# Side-chain replacements in a minibinder against a bacterial cyclic nucleotide-binding domain-containing protein

The starting design was a 77-residue minibinder that lay with its first helix across the helices and strands of its target, a bacterial cyclic nucleotide-binding domain-containing protein.

Target sequence: MKKLEFKSGQYIFKAGDKGEDLFLLMNGDVGVFLPTNDTKEPNFKVGVNEVFGEMGVIEDKPRMASIRCMSDATVMALSKSEFDIRVEKADPFIRALLRILSQTVRNLQDKK

Starting binder sequence: GIEELRQERYNAVAAILSQLAYAIFMKAKLEKEEEASGTEAAKQKREAFEAEQEIILEEYWKRIQSLKARLDVLEAQ

Modelled complex:
Amino acid sequence: MKKLEFKSGQYIFKAGDKGEDLFLLMNGDVGVFLPTNDTKEPNFKVGVNEVFGEMGVIEDKPRMASIRCMSDATVMALSKSEFDIRVEKADPFIRALLRILSQTVRNLQDKK
Amino acid sequence: GIEELRQERYNAVAAILSQLAYAIFMKAKLEKEEEASGTEAAKQKREAFEAEQEIILEEYWKRIQSLKARLDVLEAQ
Repeated sequence: MKKLEFKSGQYIFKAGDKGEDLFLLMNGDVGVFLPTNDTKEPNFKVGVNEVFGEMGVIEDKPRMASIRCMSDATVMALSKSEFDIRVEKADPFIRALLRILSQTVRNLQDKK
Repeated sequence: GIEELRQERYNAVAAILSQLAYAIFMKAKLEKEEEASGTEAAKQKREAFEAEQEIILEEYWKRIQSLKARLDVLEAQ
């Protein structure tokens, strides 16, 4: 687990990238850009103390959106390998819940 | 309507997944801090966090189950 600092305008990751880390926003203004967004305005913002990048790690799939810093920002990063180890050590209920909920999100997205 | 309920369920499922990831992330951080310090204060901080997360996750889960039940009735029609 390590602390990373980004400058305004920098991407933490882009849509289509291989998702190897989860992130926690410590401070700064960070925006979520869906692949269909051609504008300079983010579709959503990441809140301070919110995790992002988790869906690619949980589902082992490419990033579904680009994450761009709208100001200078500081994040904490947790590697996929450490996340997976901790999921494996978690209560079997937590493991089953993550799998079921990840599949549920995918199914709801595909109905669109 | 049914579409608004579908969106509400999607939002709730996304929220609990984010909360689960946050709980796992922060547990990792707090465990490393506890291991490094070896103090009772660090242990209590981790235990308090875990207890709080259990309550939060349970409330999210109850809401998701309620939304799913409502949708199952409507979608079966």

Along helix 1 of the binder, Tyr10, Val13, Ile16, Leu17 and Leu20 followed a largely hydrophobic helical surface running from target Ile94 to Gln109. Binder Ser18 and Ala21 met target Glu54, Tyr22 and Phe25 of the binder rested on the target's strands, and binder Glu31 formed a salt bridge with target Arg86. From helix 2, binder Trp61 reached target Leu97.

All structures and binding outcomes described here were computed, and they would need testing in the laboratory. Each mutant was made from, and compared with, the best design so far, called the incumbent. Replacements always refer to the binder.

## 1. V13S

Binder Val13, in helix 1, lay against target Leu101, Thr104 and Val105. Swapping in serine was predicted to leave an equally good binder, and the starting design remained the incumbent. Ser13 only grazed those residues, and the hydrogen bond from binder Ser18 to target Glu54 disappeared. A small, neutral side chain apparently sufficed here.

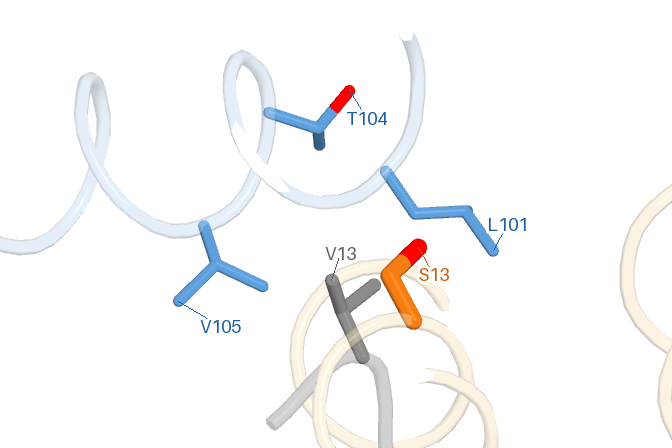
V13S beside target Leu101, Thr104 and Val105, with the old side chain gray, the new one orange and target residues blue. Here and below, any dashes link polar atoms that lie close in one sampled model; the text follows the consensus of the predictions, so the two can differ.

## 2. E54L

Binder Glu54, in helix 2, had no lasting contact with the target. The E54L mutant was predicted to be a far better binder and became the incumbent. Leu54 packed against target Asp91 and Ile94, while binder Leu57, Tyr10 and Ala28 gained contacts with target Ile94, Val105 and Met1, respectively. Leucine probably extended the hydrophobic interface, and it may also have relieved charge repulsion from target Asp91.

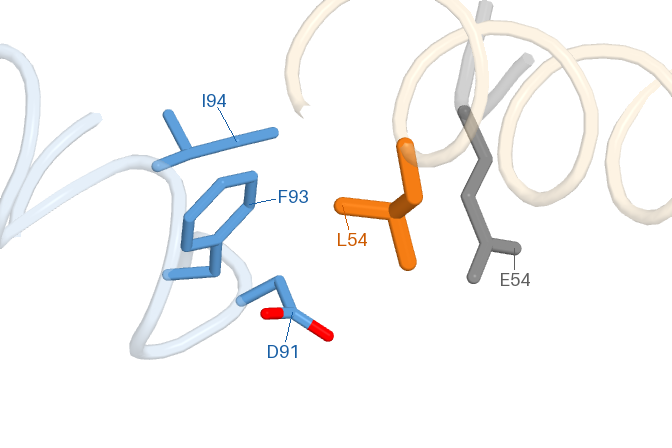
E54L with target Asp91, Phe93 and Ile94.

## 3. L20I

Binder Leu20, in helix 1, touched target Ile94, Leu97 and Leu98. Against the incumbent, the computed binding of L20I was judged better, and the replacement was carried forward. Ile20 kept target Leu97 and Leu98 but gave up Ile94. Binder Leu17 gained target Leu98, and binder Tyr10 lost target Val105. The beta-branched isomer may have fitted this surface better, although the contacts alone did not explain the gain.

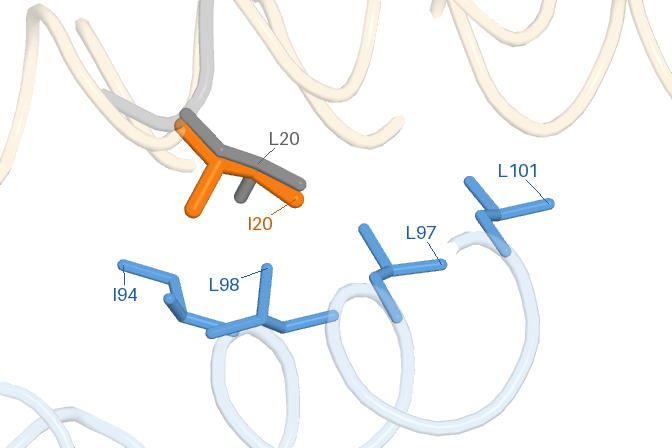
L20I with target Ile94, Leu97, Leu98 and Leu101.

## 4. I16L

In the incumbent, Ile16 of helix 1 contacted target Leu101. The I16L mutant was modelled to engage the target far less strongly and was set aside. Leu16 still touched target Leu101, so no lost contact accounted for the drop. Moving the branch farther from the backbone may have placed bulk where there was little room.

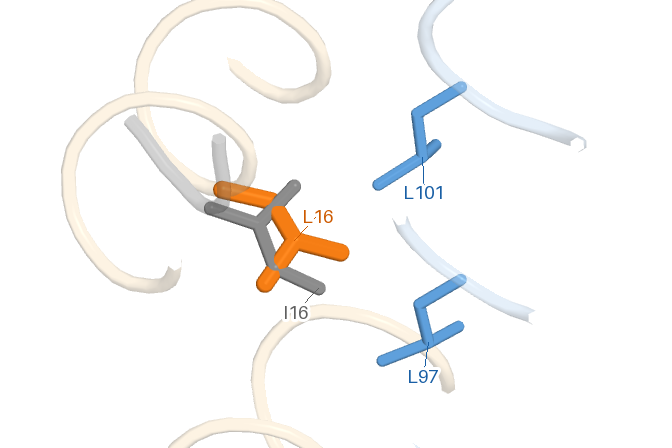
I16L beside target Leu97 and Leu101.

## 5. I16G

I16G removed the same isoleucine side chain from its place against target Leu101. This raised predicted affinity, making E54L+L20I+I16G the incumbent. Gly16 scarcely reached target Leu101, but binder Leu57 gained target Leu97, and binder Leu17 exchanged target Leu98 for Ser102. Glycine usually costs helix stability, so the gain suggested that clearing space helped neighbouring residues settle, consistent with the penalty for leucine.

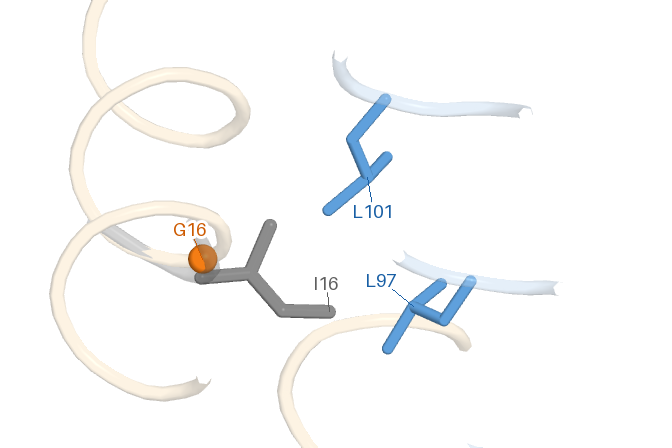
I16G beside target Leu97 and Leu101.

## 6. W61L

Binder Trp61, in helix 2, by now covered target Phe93, Leu97, Ile100 and Leu101. Introducing leucine left predicted binding about the same, and the incumbent stood. Leu61 retained only target Phe93 and Leu97, and binder Glu58 lost its contact with target Phe93. The extra reach of the indole ring seemed to add little.

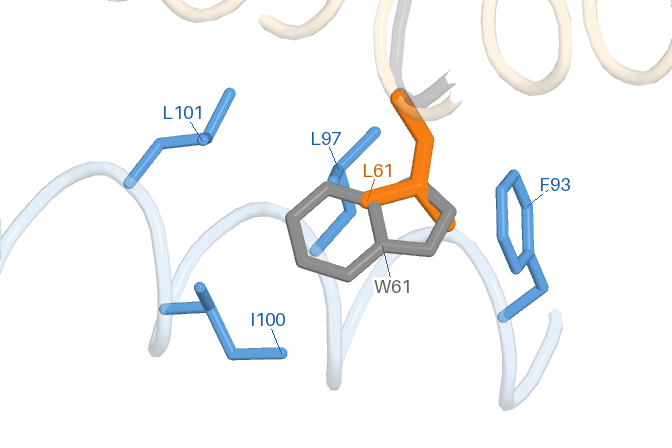
W61L with target Phe93, Leu97, Ile100 and Leu101.

## 7. V73K

Binder Val73, near the end of helix 2, made no persistent target contact. The V73K mutant was predicted to be as good a binder as the incumbent and was not adopted. Lys73 also stayed clear of the target, which probably explained why the added charge made little difference.

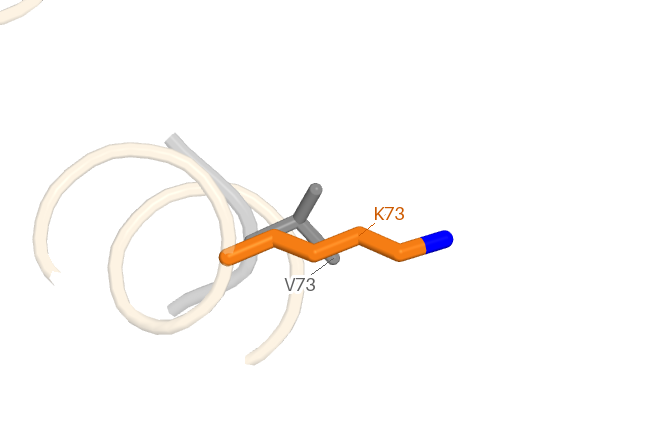
V73K, with no target residue near enough to be drawn.

## 8. F25H

Binder Phe25, in helix 1, nestled among target Met1 and the strand residues Leu22, Phe23, Leu24, Val51, Met76, Ala77 and Leu78. The computed binding of F25H was judged far worse, and phenylalanine was kept. The mutant could not be placed reliably on the target, leaving its contacts unknown. The smaller, polar imidazole was presumably a poor match for this hydrophobic pocket.

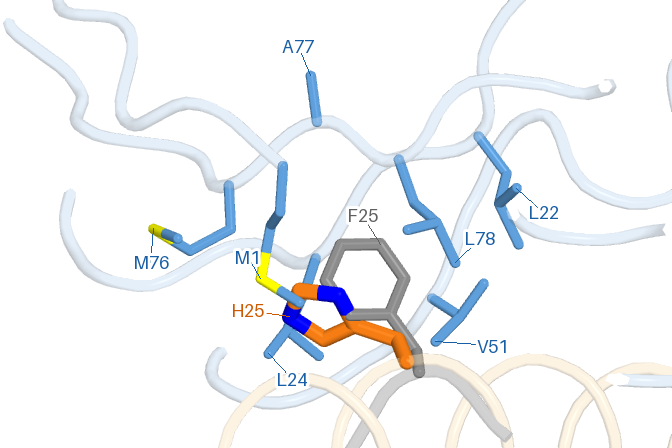
F25H laid onto the earlier design's pose, with target residues including Leu22, Leu24, Val51 and Met76.

## 9. S18T

Binder Ser18, in helix 1, formed a hydrogen bond with target Glu54. The S18T mutant was modelled to engage the target about as strongly as the incumbent, which was retained. Thr18 preserved the bond and also packed against that glutamate. Its extra methyl group appeared to fit without offering an advantage.

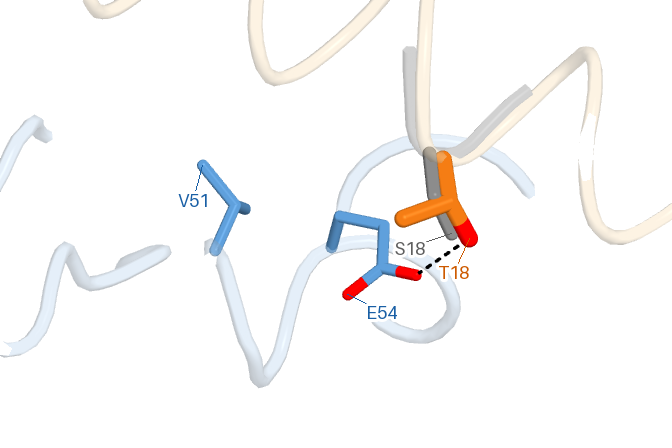
S18T beside target Val51 and Glu54.

## 10. A21M

Binder Ala21, in helix 1, sat against target Glu54. A21M lowered predicted affinity and was dropped. Met21 reached target Leu22, Val51, Ile58 and Phe83 as well as Glu54. However, binder Ser18 lost its hydrogen bond, and binder Val13 and Tyr22 parted from target Val105 and Val51, respectively. The longer side chain may have acted as a wedge, gaining contacts at the expense of the surrounding helix.

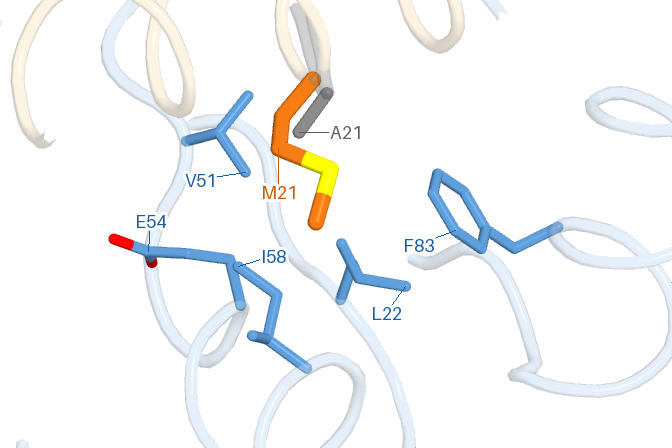
A21M with target Leu22, Val51, Glu54, Ile58 and Phe83.

## 11. F25Q

F25Q replaced the binder ring that occupied the pocket around target Leu22, Leu24, Val51 and Met76. Swapping in glutamine was predicted to leave a far weaker binder, so the incumbent stood. As with histidine, no reliable bound arrangement emerged. Both results suggested that the pocket depended on a large nonpolar group, since burying polar atoms is costly when they lack hydrogen-bond partners.

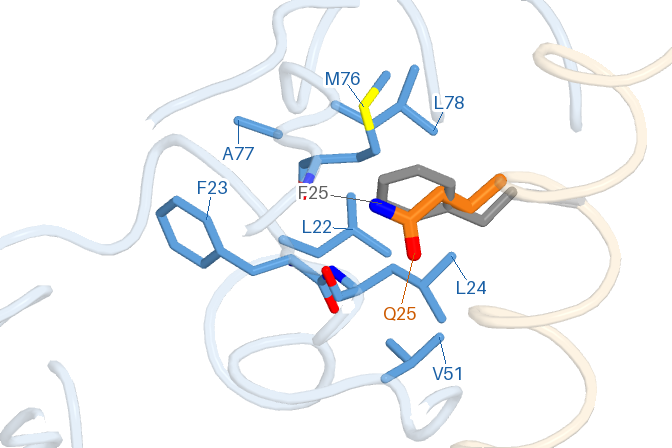
F25Q laid onto the earlier design's pose, with target residues including Leu22, Leu24, Val51 and Leu78.

## 12. L54Y

Binder Leu54 rested on target Asp91 and Ile94. The L54Y mutant was predicted to be a worse binder than the incumbent and was not kept. Tyr54 hydrogen-bonded to target Asp91 and lay against it and Phe93, but no longer touched Ile94. Binder Trp61 also lost target Phe93. The new polar bond probably could not make up for leucine's hydrophobic fit.

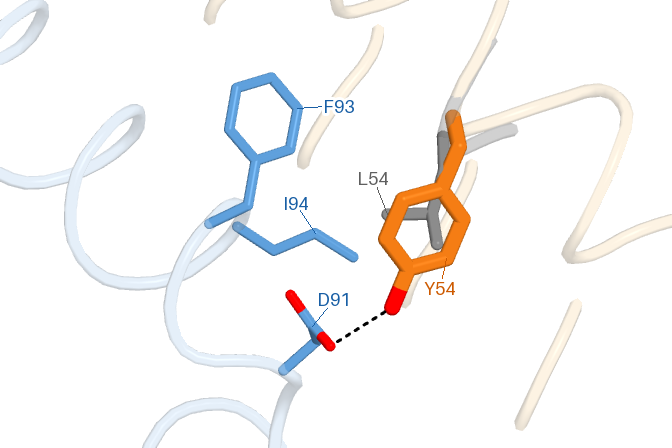
L54Y with target Asp91, Phe93 and Ile94.

## 13. L54S

L54S shortened the same helix 2 side chain, which had spanned target Asp91 and Ile94. Its computed binding was judged worse, and leucine stayed. Ser54 made no lasting target contact, and binder Trp61 again lost target Phe93. Because serine is also uncharged, the earlier benefit of leucine likely involved packing, beyond any effect of removing glutamate's charge.

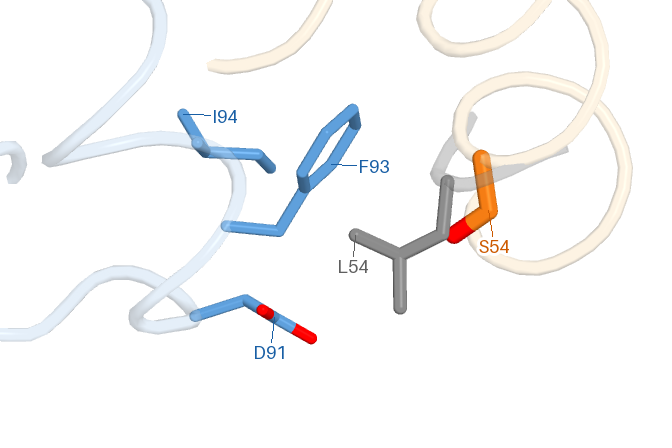
L54S with target Asp91, Phe93 and Ile94.

## 14. V13D

Binder Val13 still contacted target Leu101, Thr104 and Val105. The V13D mutant was modelled to engage the target far less strongly and was discarded. Asp13 touched only target Thr104, although binder Ala28 and Lys32 picked up target Met1. Serine had been tolerated in the starting design despite little packing, so the likely cost was a negative charge against a hydrophobic surface.

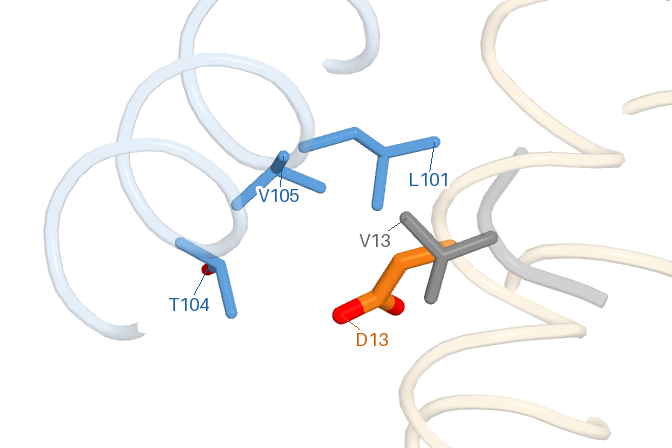
V13D beside target Leu101, Thr104 and Val105.

## 15. L17Y

Binder Leu17, in helix 1, fitted between target Met55, Ile58, Leu101, Ser102 and Val105. L17Y sharply lowered predicted affinity and was rejected. Tyr17 contacted target Ile58, Leu98 and Leu101. Binder Tyr10 newly met target Met55 and Glu59, hydrogen-bonding to the latter, while binder Val13, Ala21 and Tyr22 lost target Val105, Glu54 and Val51, respectively. Such widespread changes suggested that the bulky phenol had displaced helix 1.

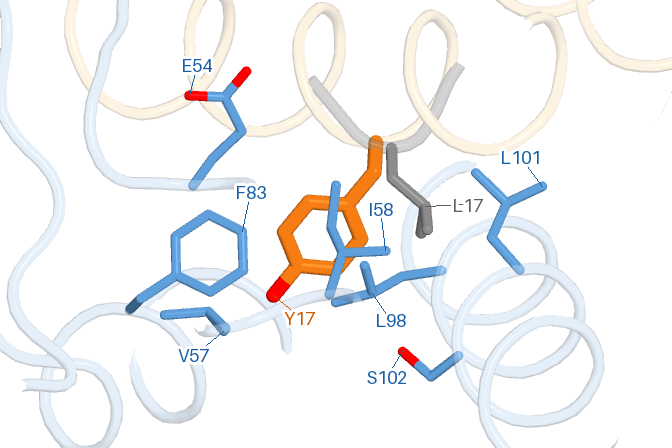
L17Y with target residues including Ile58, Leu98, Leu101 and Ser102.

## 16. I24M

Binder Ile24, in helix 1, lay against target Phe83, Arg86 and Val87. For I24M, predicted affinity was lower than the incumbent's, and isoleucine was retained. Met24 kept these partners and added target Ala90, while binder Trp61 lost target Phe93. That loss, or the cost of ordering a more flexible side chain, may have outweighed the longer reach.

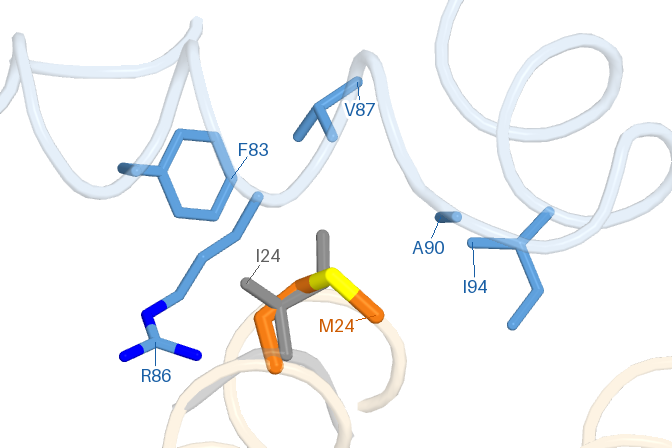
I24M with target Phe83, Arg86, Val87, Ala90 and Ile94.

## 17. Y22Q

Binder Tyr22, in helix 1, covered the target strand residues Leu24 and Val51. Swapping in glutamine was predicted to leave an equally good binder, and the incumbent was unchanged. Gln22 lost target Leu24, stayed against Val51 and hydrogen-bonded to the backbone of target Asn49 and Val51. Binder Ala28 and Lys32 also reached target Met1. These gains plausibly offset the lost aromatic packing.

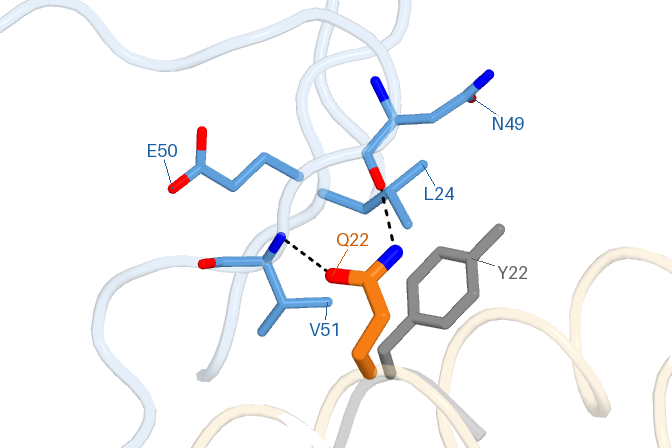
Y22Q with target Leu24, Asn49, Glu50 and Val51.

## 18. W61M

W61M replaced the binder indole lying across target Phe93, Leu97, Ile100 and Leu101. The mutant was predicted to bind about as well as the incumbent and was not carried forward. Like leucine, Met61 held only target Phe93 and Leu97, supporting the inference that a medium-sized hydrophobic side chain was enough.

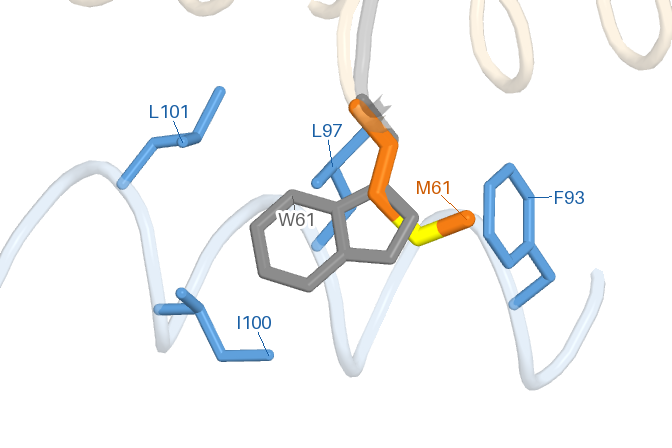
W61M with target Phe93, Leu97, Ile100 and Leu101.

## 19. S18Y

S18Y put an aromatic ring in place of the binder serine that hydrogen-bonded to target Glu54. Predicted affinity was similar to the incumbent's, and serine stayed. Tyr18 gave up that bond, instead packing against target Val51 and hydrogen-bonding to its backbone. The position seemed open enough to trade one polar partner for another.

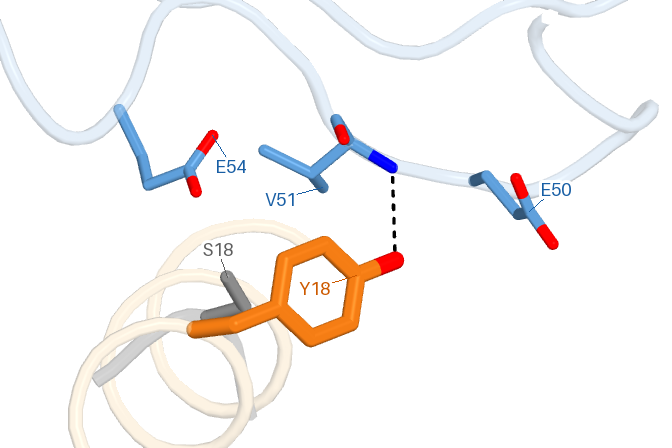
S18Y beside target Glu50, Val51 and Glu54.

## The final design and what the predictions favored

The best design was E54L+L20I+I16G, reached in mutant 5. It was predicted to bind far better than the starting design, and its interface was modelled with confidence.

Final binder sequence: GIEELRQERYNAVAAGLSQIAYAIFMKAKLEKEEEASGTEAAKQKREAFEAEQLIILEEYWKRIQSLKARLDVLEAQ

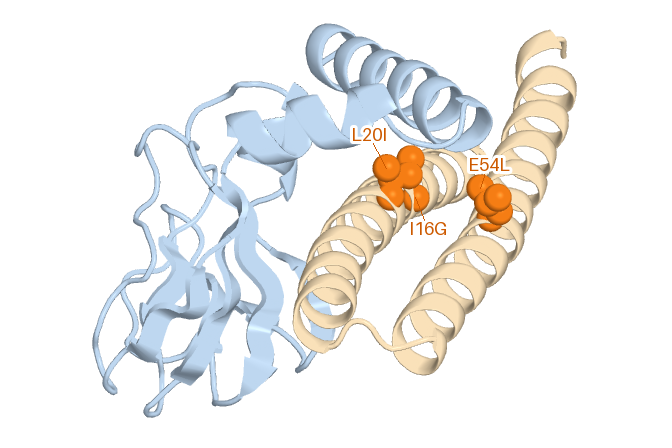
The final complex, with the target pale blue, the binder pale orange and side chains that differ from the start as orange spheres.

The predictions favored a mainly hydrophobic interface with closely matched shapes. On binder helix 1, they favored Phe25 in the pocket on the target's strands, Leu17 between target Met55 and Leu101, Ile20 against target Leu97 and Leu98, and Ile24 against target Phe83, Arg86 and Val87. Small residues did best at binder positions 16 and 21, with glycine and alanine preferred among those tried. On helix 2, Leu54 against target Asp91 and Ile94 gave the largest predicted gain, and neither tyrosine nor serine matched it.

Other binder positions allowed more choice. Predicted binding held with serine at 13, threonine or tyrosine at 18, glutamine at 22, leucine or methionine at 61, and lysine at 73, away from the interface. Each was tried singly, so their combined effect remained unknown.

The predictions weighed most heavily against polar residues at binder position 25, a negative charge at 13, tyrosine at 17 and leucine at 16. They also disfavored methionine at 21 and 24, even though it touched more of the target. Overall, they favored side chains that fitted the available space and left their neighbours well seated.